Biochemist: Which part of the target does this binder cover? It is a WXG100 family type VII secretion target from Streptomyces, and these small proteins typically fold as a helical hairpin.

Structural biologist: The binder lies over the turn between the two helices, rich in proline and tryptophan, then runs along the second helix. That surface mixes exposed aromatic rings with charges of both signs. The binder's long helix 1 covers most of it, and its strands reach the far end of the target's second helix.

Biochemist: Here are the two chains we start from.
Target: MADTIEELIGMRRATDQAHVRVTELREELGPPATEPWSEAQTTTYETAWRAWRDLERDLQEAITQYARNEGLDRNDIEQAMRNAR
Starting binder: GKKKIKIGKRKIKVKVTVTITIENGKPVSKAEVEVEDSNPDVPLTKLMRESIQFAIEILENRLIKAIRKLGLKKATAEAEIELEEEYEEEVEE

Predicted complex (target, then binder):
């Protein structure tokens, strides 16, 4: 569980990196109607997508819990995270 | 002045139906999405939106493979997704 804004920023960074990988893989694959994905390509994409999903879920839950623990508005925390980048 | 913050849970159940039809030698994809949302007045989260899109893409891949393998002109598949996310909610005491 994240106890500081810096921990939340670190979690967001990891989540963003995972999302970039998902996006890059999807762009390499192209539309499946044009060229179906190989089994290996599909597995790689699904694995990356699930990794991002889990990080995104964990990040959002951490932000919510931090807001609760500090008695702060979630929007204010998200703004602080954006400003600190 | 203190506000009480409760952690609520937003739940959606999504049915995705994808149909691919071969028209003039080209695949045409149509996706239909039905959403049951416990909090429909709030926009879907990034996780919810991208999960729906992911499901559509996986179904499209499976369908085009089946169409090519079996020589079909039309194929349809469905998936159901359940998603649950925490959100904060102010509670007046």

Structural biologist: One caution applies throughout: nobody has made or assayed any of these binders, so the structures and the effects on binding are all computed.

Biochemist: Take p.Glu57Met with p.Asn61Met, both on the binder's helix 1. How does that variant fare?

Structural biologist: It underperforms in silico by a wide margin, so the starting binder remains the working design. Glu57 forms a salt bridge with target Arg26 and a hydrogen bond to Tyr45. Asn61 hydrogen-bonds to Thr42 and to the backbone of Trp37. Both methionines still pack here, Met57 on Arg26, Pro32 and Trp37, and Met61 on Pro32, Trp37 and Thr42. The likely cost is polar: methionine cannot replace those bonds. The pair doesn't say which loss matters more.

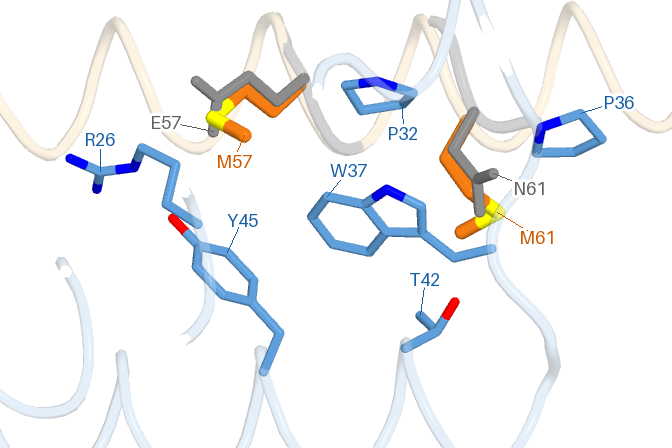
Close-up of p.Glu57Met and p.Asn61Met, with the old side chains gray, the new ones orange and target residues including Arg26, Trp37, Thr42 and Tyr45 blue. Here and below, any dashes link polar atoms that lie close in one sampled model; a bond that most other predictions lack is treated as absent in the text.

Biochemist: Next, p.Ile58Met on helix 1 together with p.Glu86Asn on strand 3.

Structural biologist: This variant is expected to enhance affinity, and both replacements carry forward. Ile58 packs only on target Glu46, whereas Met58 also reaches Trp37 and Tyr45. Glu86 sits at the edge of contact with Glu61 and Thr64; Asn86 packs on Thr64. Removing a negative charge near Glu61 may help, but the two changes aren't separated.

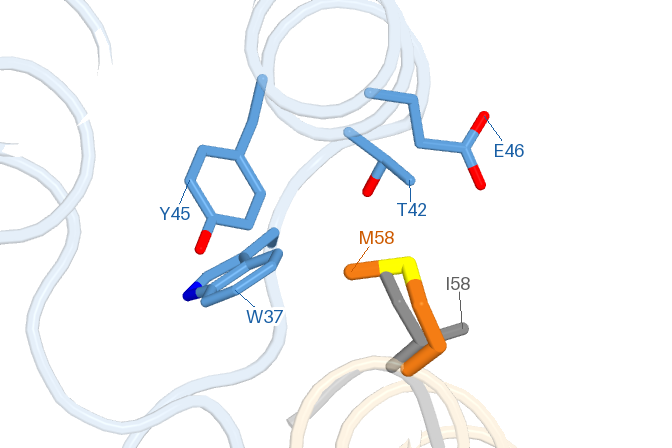
Close-up of p.Ile58Met, showing target residues Trp37, Thr42, Tyr45 and Glu46.

Biochemist: With Met58 and Asn86 in place, what do p.Glu57Asp and p.Met58Leu do, side by side on helix 1?

Structural biologist: No real change in predicted affinity, so the working design stays as it is. Asp57 keeps the salt bridge with target Arg26 but loses the hydrogen bond to Tyr45. Leu58 packs on Glu46 alone, giving up Trp37 and Tyr45. Retaining the acid at 57 may be what holds this variant level.

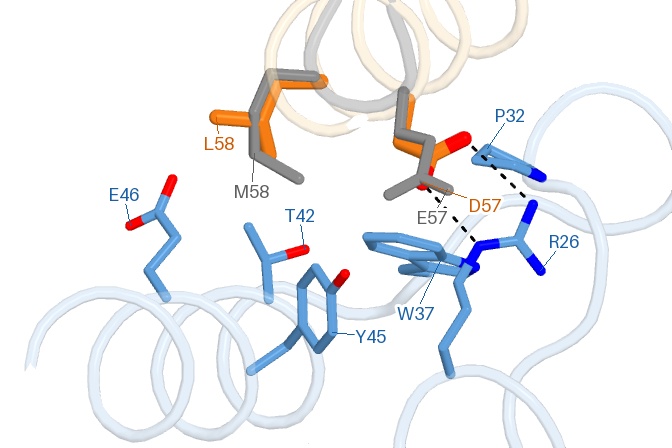
Close-up of p.Glu57Asp and p.Met58Leu, with target residues including Arg26, Trp37, Tyr45 and Glu46.

Biochemist: And p.Ile5Glu on strand 1, paired with p.Phe54Trp on helix 1?

Structural biologist: Predicted affinity falls sharply, and neither replacement is kept. The contacts don't explain much of it. Trp54 packs on the same target residues as Phe54: Tyr45, Glu46 and Trp49. Glu5, like Ile5, only grazes the target, near Leu72 and now Asp73. An added negative charge beside Asp73 could hurt, though the larger ring at 54 may be equally to blame.

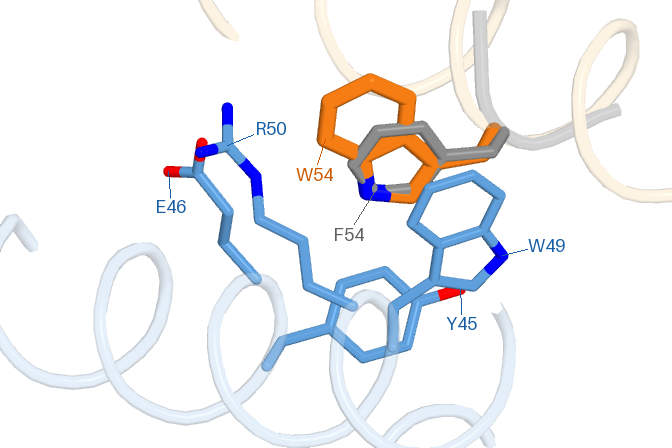
Close-up of p.Phe54Trp, showing target residues Tyr45, Glu46, Trp49 and Arg50.

Biochemist: Now p.Ile20Pro on strand 1 and p.Pro27Met on strand 2.

Structural biologist: That pair is expected to reduce affinity, so Ile20 and Pro27 stay. In the working design both pack on target Ala33, and in the variant neither Pro20 nor Met27 makes a steady contact. The disturbance spreads: Ile7 comes off Thr64, and Lys46 leaves His19 and Trp52. Proline lacks a backbone NH to donate, so it may disrupt strand 1, but the pairing leaves that unproven.

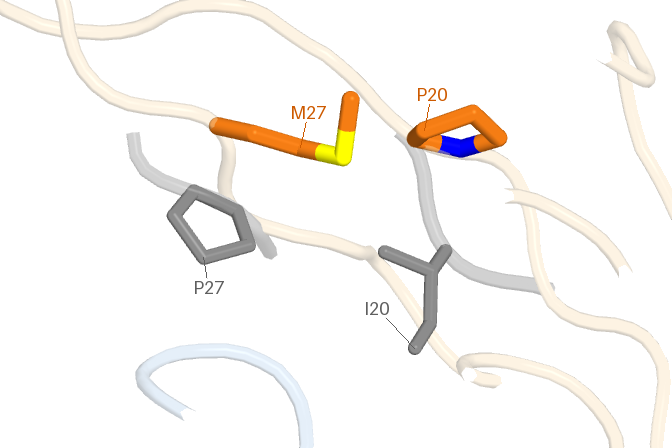
Close-up of p.Ile20Pro and p.Pro27Met, with the old binder laid onto the new pose and no target residue close enough to be drawn.

Biochemist: What about p.Ser29Asp on strand 2 with p.Met58Gln on helix 1?

Structural biologist: The variant ranks level with the working design, which is therefore unchanged. Asp29 packs on target Ala33, which Ser29 only brushes. Gln58 gives up Met58's packing on Trp37, Tyr45 and Glu46, and just skims Glu46 and Arg50. Position 58 seems able to take a polar side chain, unless Asp29 is making up the difference.

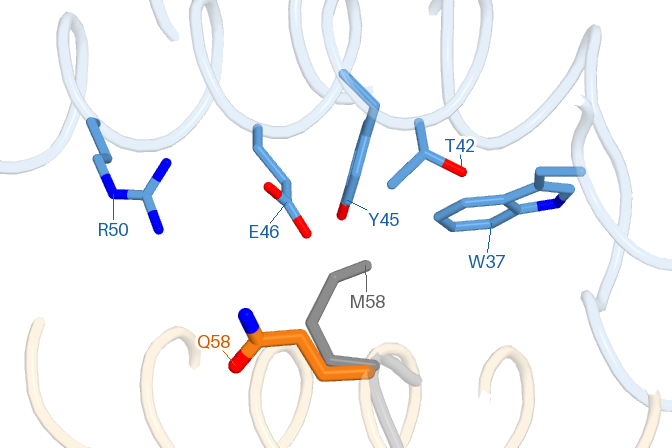
Close-up of p.Met58Gln, with target residues including Trp37, Tyr45, Glu46 and Arg50.

Biochemist: Consider p.Arg68Lys, near the end of helix 1, and p.Glu88Gln on strand 3.

Structural biologist: Again there is no meaningful difference in silico, and the working design holds. Lys68 keeps Arg68's salt bridge with target Glu35 and its packing on Pro36, losing only a hydrogen bond to the backbone of Thr34. Glu88 hydrogen-bonds to the backbone of Arg74 but sits close to Asp73, a like charge. Gln88 bonds to the backbones of Leu72 and Arg74. The conserved positive charge at 68 probably helps keep things even.

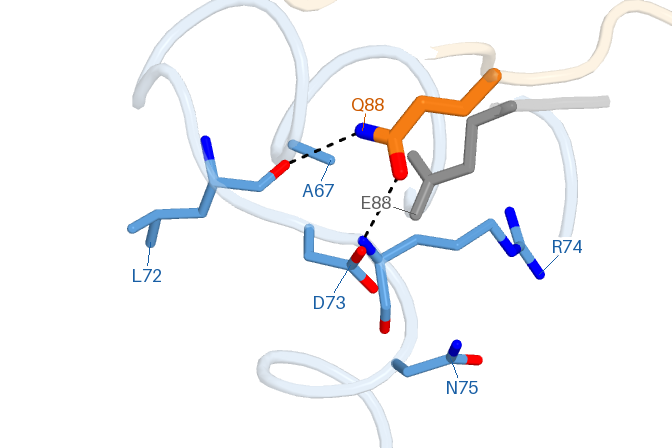
Close-up of p.Glu88Gln, showing target residues including Leu72, Asp73 and Arg74.

Biochemist: Then p.Lys65Val on helix 1 with p.Glu88Arg on strand 3?

Structural biologist: It underperforms in silico, so Lys65 and Glu88 remain. Lys65 packs on target Pro36 and hydrogen-bonds to the backbone of Trp37. Val65 keeps the packing but has no polar group to make that bond. Arg88 bonds to the backbone of Leu72 and loses Glu88's contacts with Arg74. Either change could carry the penalty.

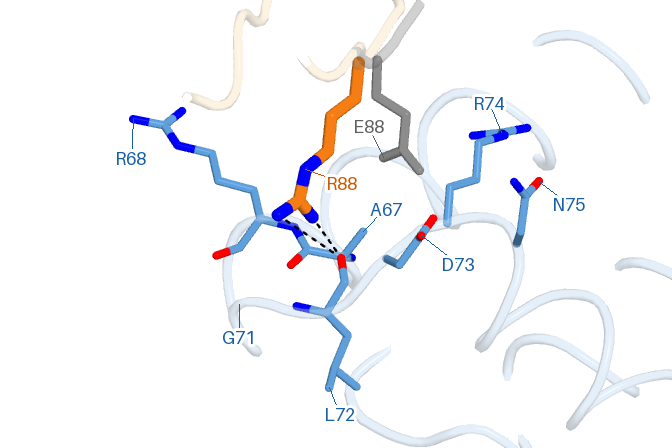
Close-up of p.Glu88Arg, with target residues including Arg68, Leu72, Asp73 and Arg74.

Biochemist: Here is a pair away from the interface: p.Lys30Thr on strand 2 and p.Glu78Thr on strand 3.

Structural biologist: The variant outperforms the working design in silico, so Thr30 and Thr78 are carried forward. None of the four side chains, old or new, makes a steady target contact. The one gain is elsewhere, where Asn86 now hydrogen-bonds to target Glu61. The contacts don't show how the replacements bring that about.

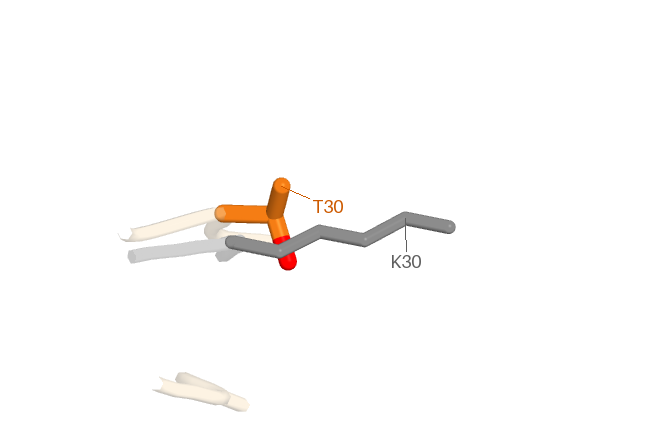
Close-up of p.Lys30Thr, with no target residue close enough to be drawn.

Biochemist: On helix 1, p.Glu50Asp, and on strand 3, p.Glu90Arg?

Structural biologist: Affinity is expected to drop, and both replacements are discarded. Glu50 hydrogen-bonds to target His19, forms a salt bridge with Arg26 and packs on Trp52. Asp50 keeps only Trp52, probably because its side chain is shorter. Arg90 does form a new salt bridge with Asp73, but that doesn't rescue the pair.

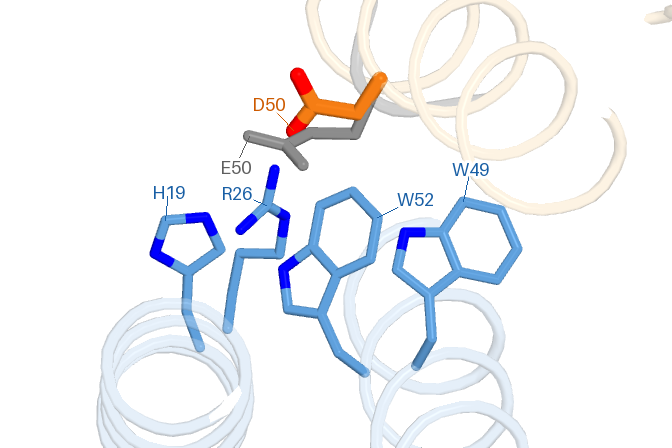
Close-up of p.Glu50Asp, showing target residues His19, Arg26, Trp49 and Trp52.

Biochemist: Position 27 on strand 2 comes up again as p.Pro27Ile, alongside p.Lys3Tyr in the N-terminal loop.

Structural biologist: The prediction is a loss, so Pro27 and Lys3 stay. Ile27 actually packs on target Ala33, where Pro27 only just touches Ala33 and Thr34, and position 3 has no steady contact either way. Meanwhile Ile20 and Glu60 leave Ala33, and Glu50 loses its salt bridge with Arg26. Why these losses follow is unclear from the contacts.

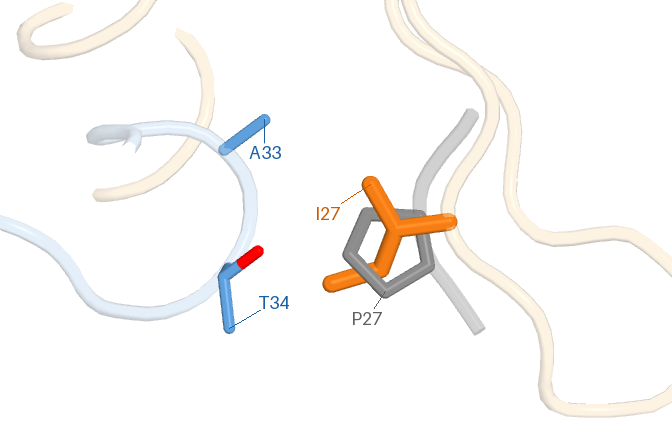
Close-up of p.Pro27Ile, with target residues Ala33 and Thr34.

Biochemist: Try p.Val42Leu, in a loop, and p.Leu70Lys, toward the end of helix 1.

Structural biologist: This variant is expected to enhance affinity, and Leu42 and Lys70 join the working design. Neither position touches the target before or after. The N-terminal end draws closer instead: Lys2 packs on target Glu70, Ile5 packs on Arg68, and the backbones of Lys3 and Gly71 hydrogen-bond. The link between the replacements and those gains remains unexplained.

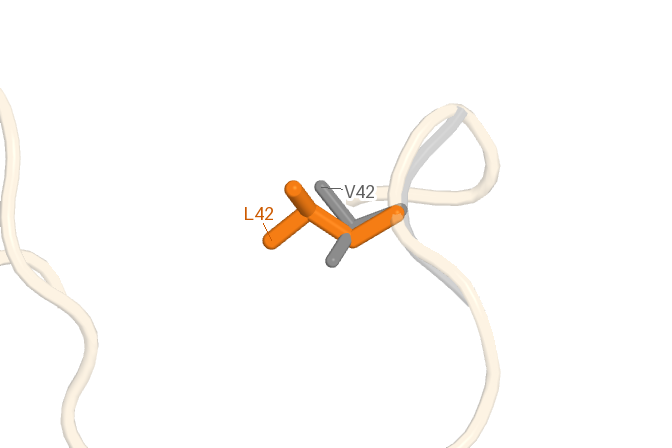
Close-up of p.Val42Leu, with no target residue close enough to be drawn.

Biochemist: How does p.Lys46Thr on helix 1 do with p.Glu88Met on strand 3?

Structural biologist: It comes out even, and the working design is retained. Lys46 packs on target His19 and Trp52; Thr46 keeps Trp52 only. Glu88 now has a salt bridge with Arg74 and a hydrogen bond to Thr64. Met88 trades them for broader packing on Ile63, Thr64, Ala67, Asp73 and Arg74. That nonpolar contact may offset the lost polar ones.

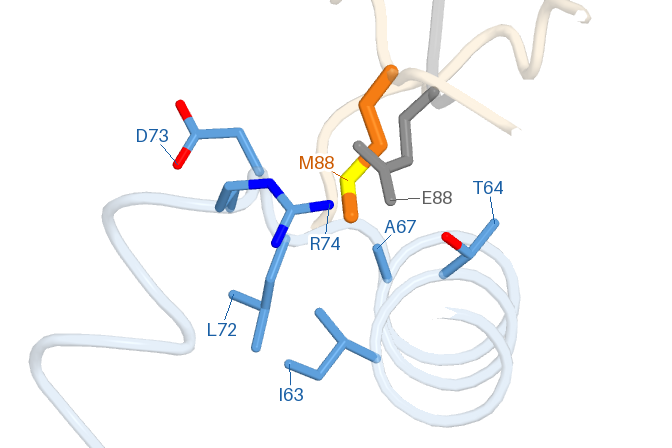
Close-up of p.Glu88Met, showing target residues including Ile63, Thr64, Ala67 and Arg74.

Biochemist: Helix 1 again, with p.Glu57Arg and p.Glu60Ser.

Structural biologist: Predicted affinity drops heavily, so both glutamates stay. Glu57's salt bridge with target Arg26 and hydrogen bond to Tyr45 disappear. Arg57 lies against Arg26 instead, and repulsion between like charges is the probable problem, even with a new hydrogen bond to the backbone of Gly30. Ser60 holds Ala33 but loses Pro32, so it may contribute too.

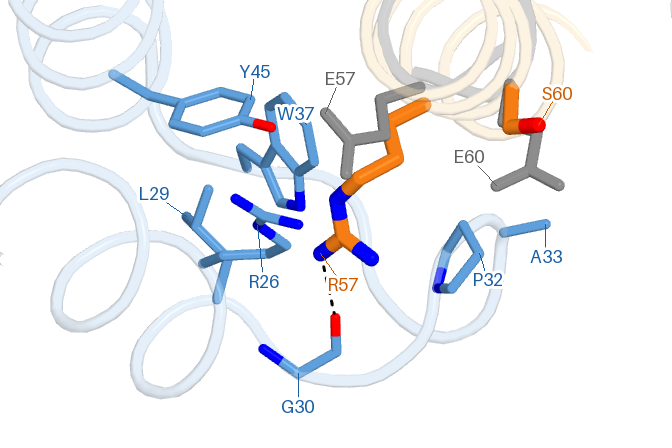
Close-up of p.Glu57Arg and p.Glu60Ser, with target residues including Arg26, Gly30, Pro32 and Tyr45.

Biochemist: And p.Lys2Leu in the N-terminal loop with p.Leu47Ala on helix 1?

Structural biologist: The variant falls far behind the working design in silico and is dropped. Leu47 packs on target Trp52, Arg53, Glu56 and Arg57, while Ala47 merely grazes Arg53. Leu2 loses Lys2's contact with Glu70, and Ile5 and Lys3 lose theirs nearby. The smaller side chain at 47 probably leaves a gap, though position 2 may share the blame.

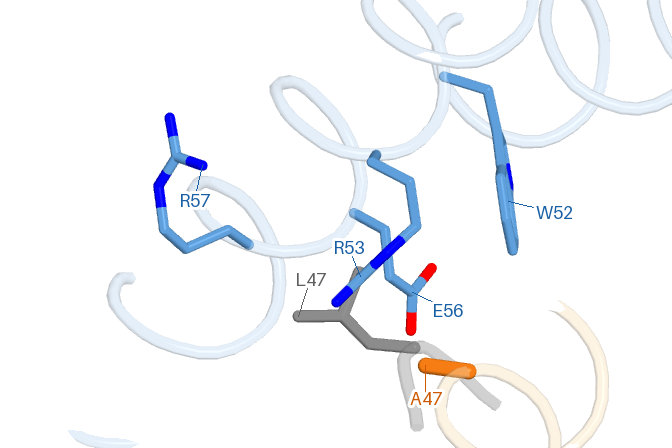
Close-up of p.Leu47Ala, showing target residues Trp52, Arg53, Glu56 and Arg57.

Biochemist: What of p.Lys46Gly on helix 1 and p.Asn86Lys on strand 3?

Structural biologist: It is expected to reduce affinity, so Lys46 and Asn86 are kept. Gly46 has no side chain to pack on target His19 and Trp52, which is a plausible cause. Lys86 swaps Asn86's hydrogen bond to Glu61 for a salt bridge, yet the pair still loses.

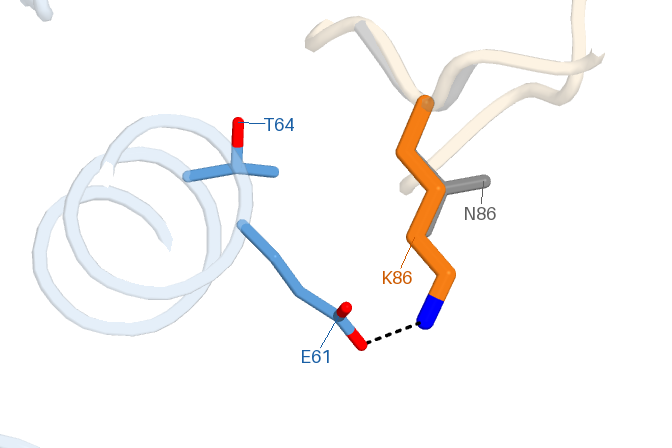
Close-up of p.Asn86Lys, with target residues Glu61 and Thr64.

Biochemist: Finally for helix 1, p.Gln53Leu and p.Glu60Lys?

Structural biologist: That variant also trails the working design in silico, and neither replacement is adopted. Gln53 packs on target Arg26, and Leu53 has no steady contact. Lys60 keeps Pro32 but loses Ala33. Contacts from Lys3 and Ile5 to the far end of the target vanish as well, so no single cause stands out.

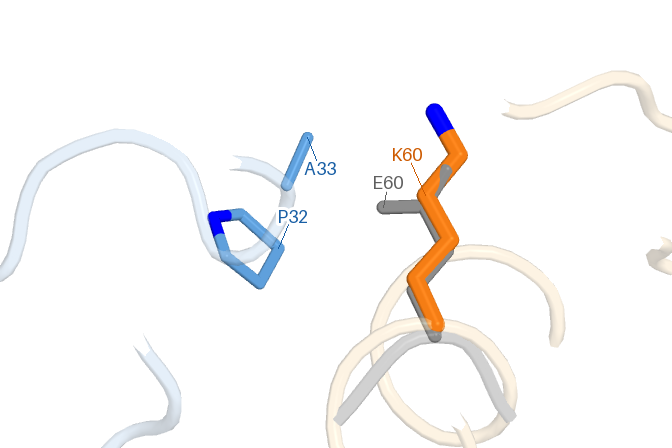
Close-up of p.Glu60Lys, showing target residues Pro32 and Ala33.

Biochemist: So which design stands at the end?

Structural biologist: The one carrying Met58, Asn86, Thr30, Thr78, Leu42 and Lys70. It is predicted to bind far better than the starting binder, through a confidently modelled interface.
Final binder: GKKKIKIGKRKIKVKVTVTITIENGKPVSTAEVEVEDSNPDLPLTKLMRESIQFAIEMLENRLIKAIRKKGLKKATATAEIELEENYEEEVEE

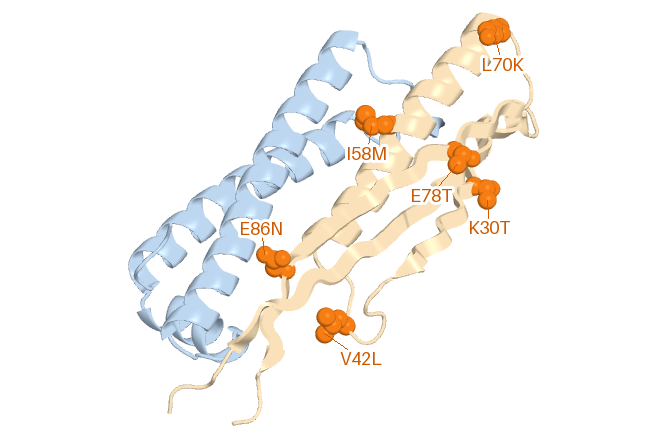
The whole final complex, with the target pale blue, the binder pale orange and the side chains that differ from the start shown as orange spheres.

Biochemist: What does this target want from a binder?

Structural biologist: The predictions favor a helix that matches its charges and covers its aromatic rings. Position 57 needs an acid facing Arg26: aspartate holds level, while the variants with methionine or arginine fall far behind. Glutamate suits position 50, and Asn61 and Lys65 supply hydrogen bonds near Trp37. Leu47 and Phe54 provide nonpolar bulk; avoid trimming the first, and be wary of enlarging the second. Position 68 wants a positive charge near Glu35.

Some places are forgiving. Position 58 accepts methionine, leucine or glutamine, and 88 accepts glutamate, glutamine or methionine, while arginine there appears only in a losing pair. Position 46 takes lysine or threonine, but glycine looks risky. Ile20, Pro27 and Glu60 are best left alone. Most of these replacements are tested in pairs, so the lessons about single positions remain tentative. Two of the three predicted gains also come from positions that never touch the target, so contacts alone don't tell the whole story.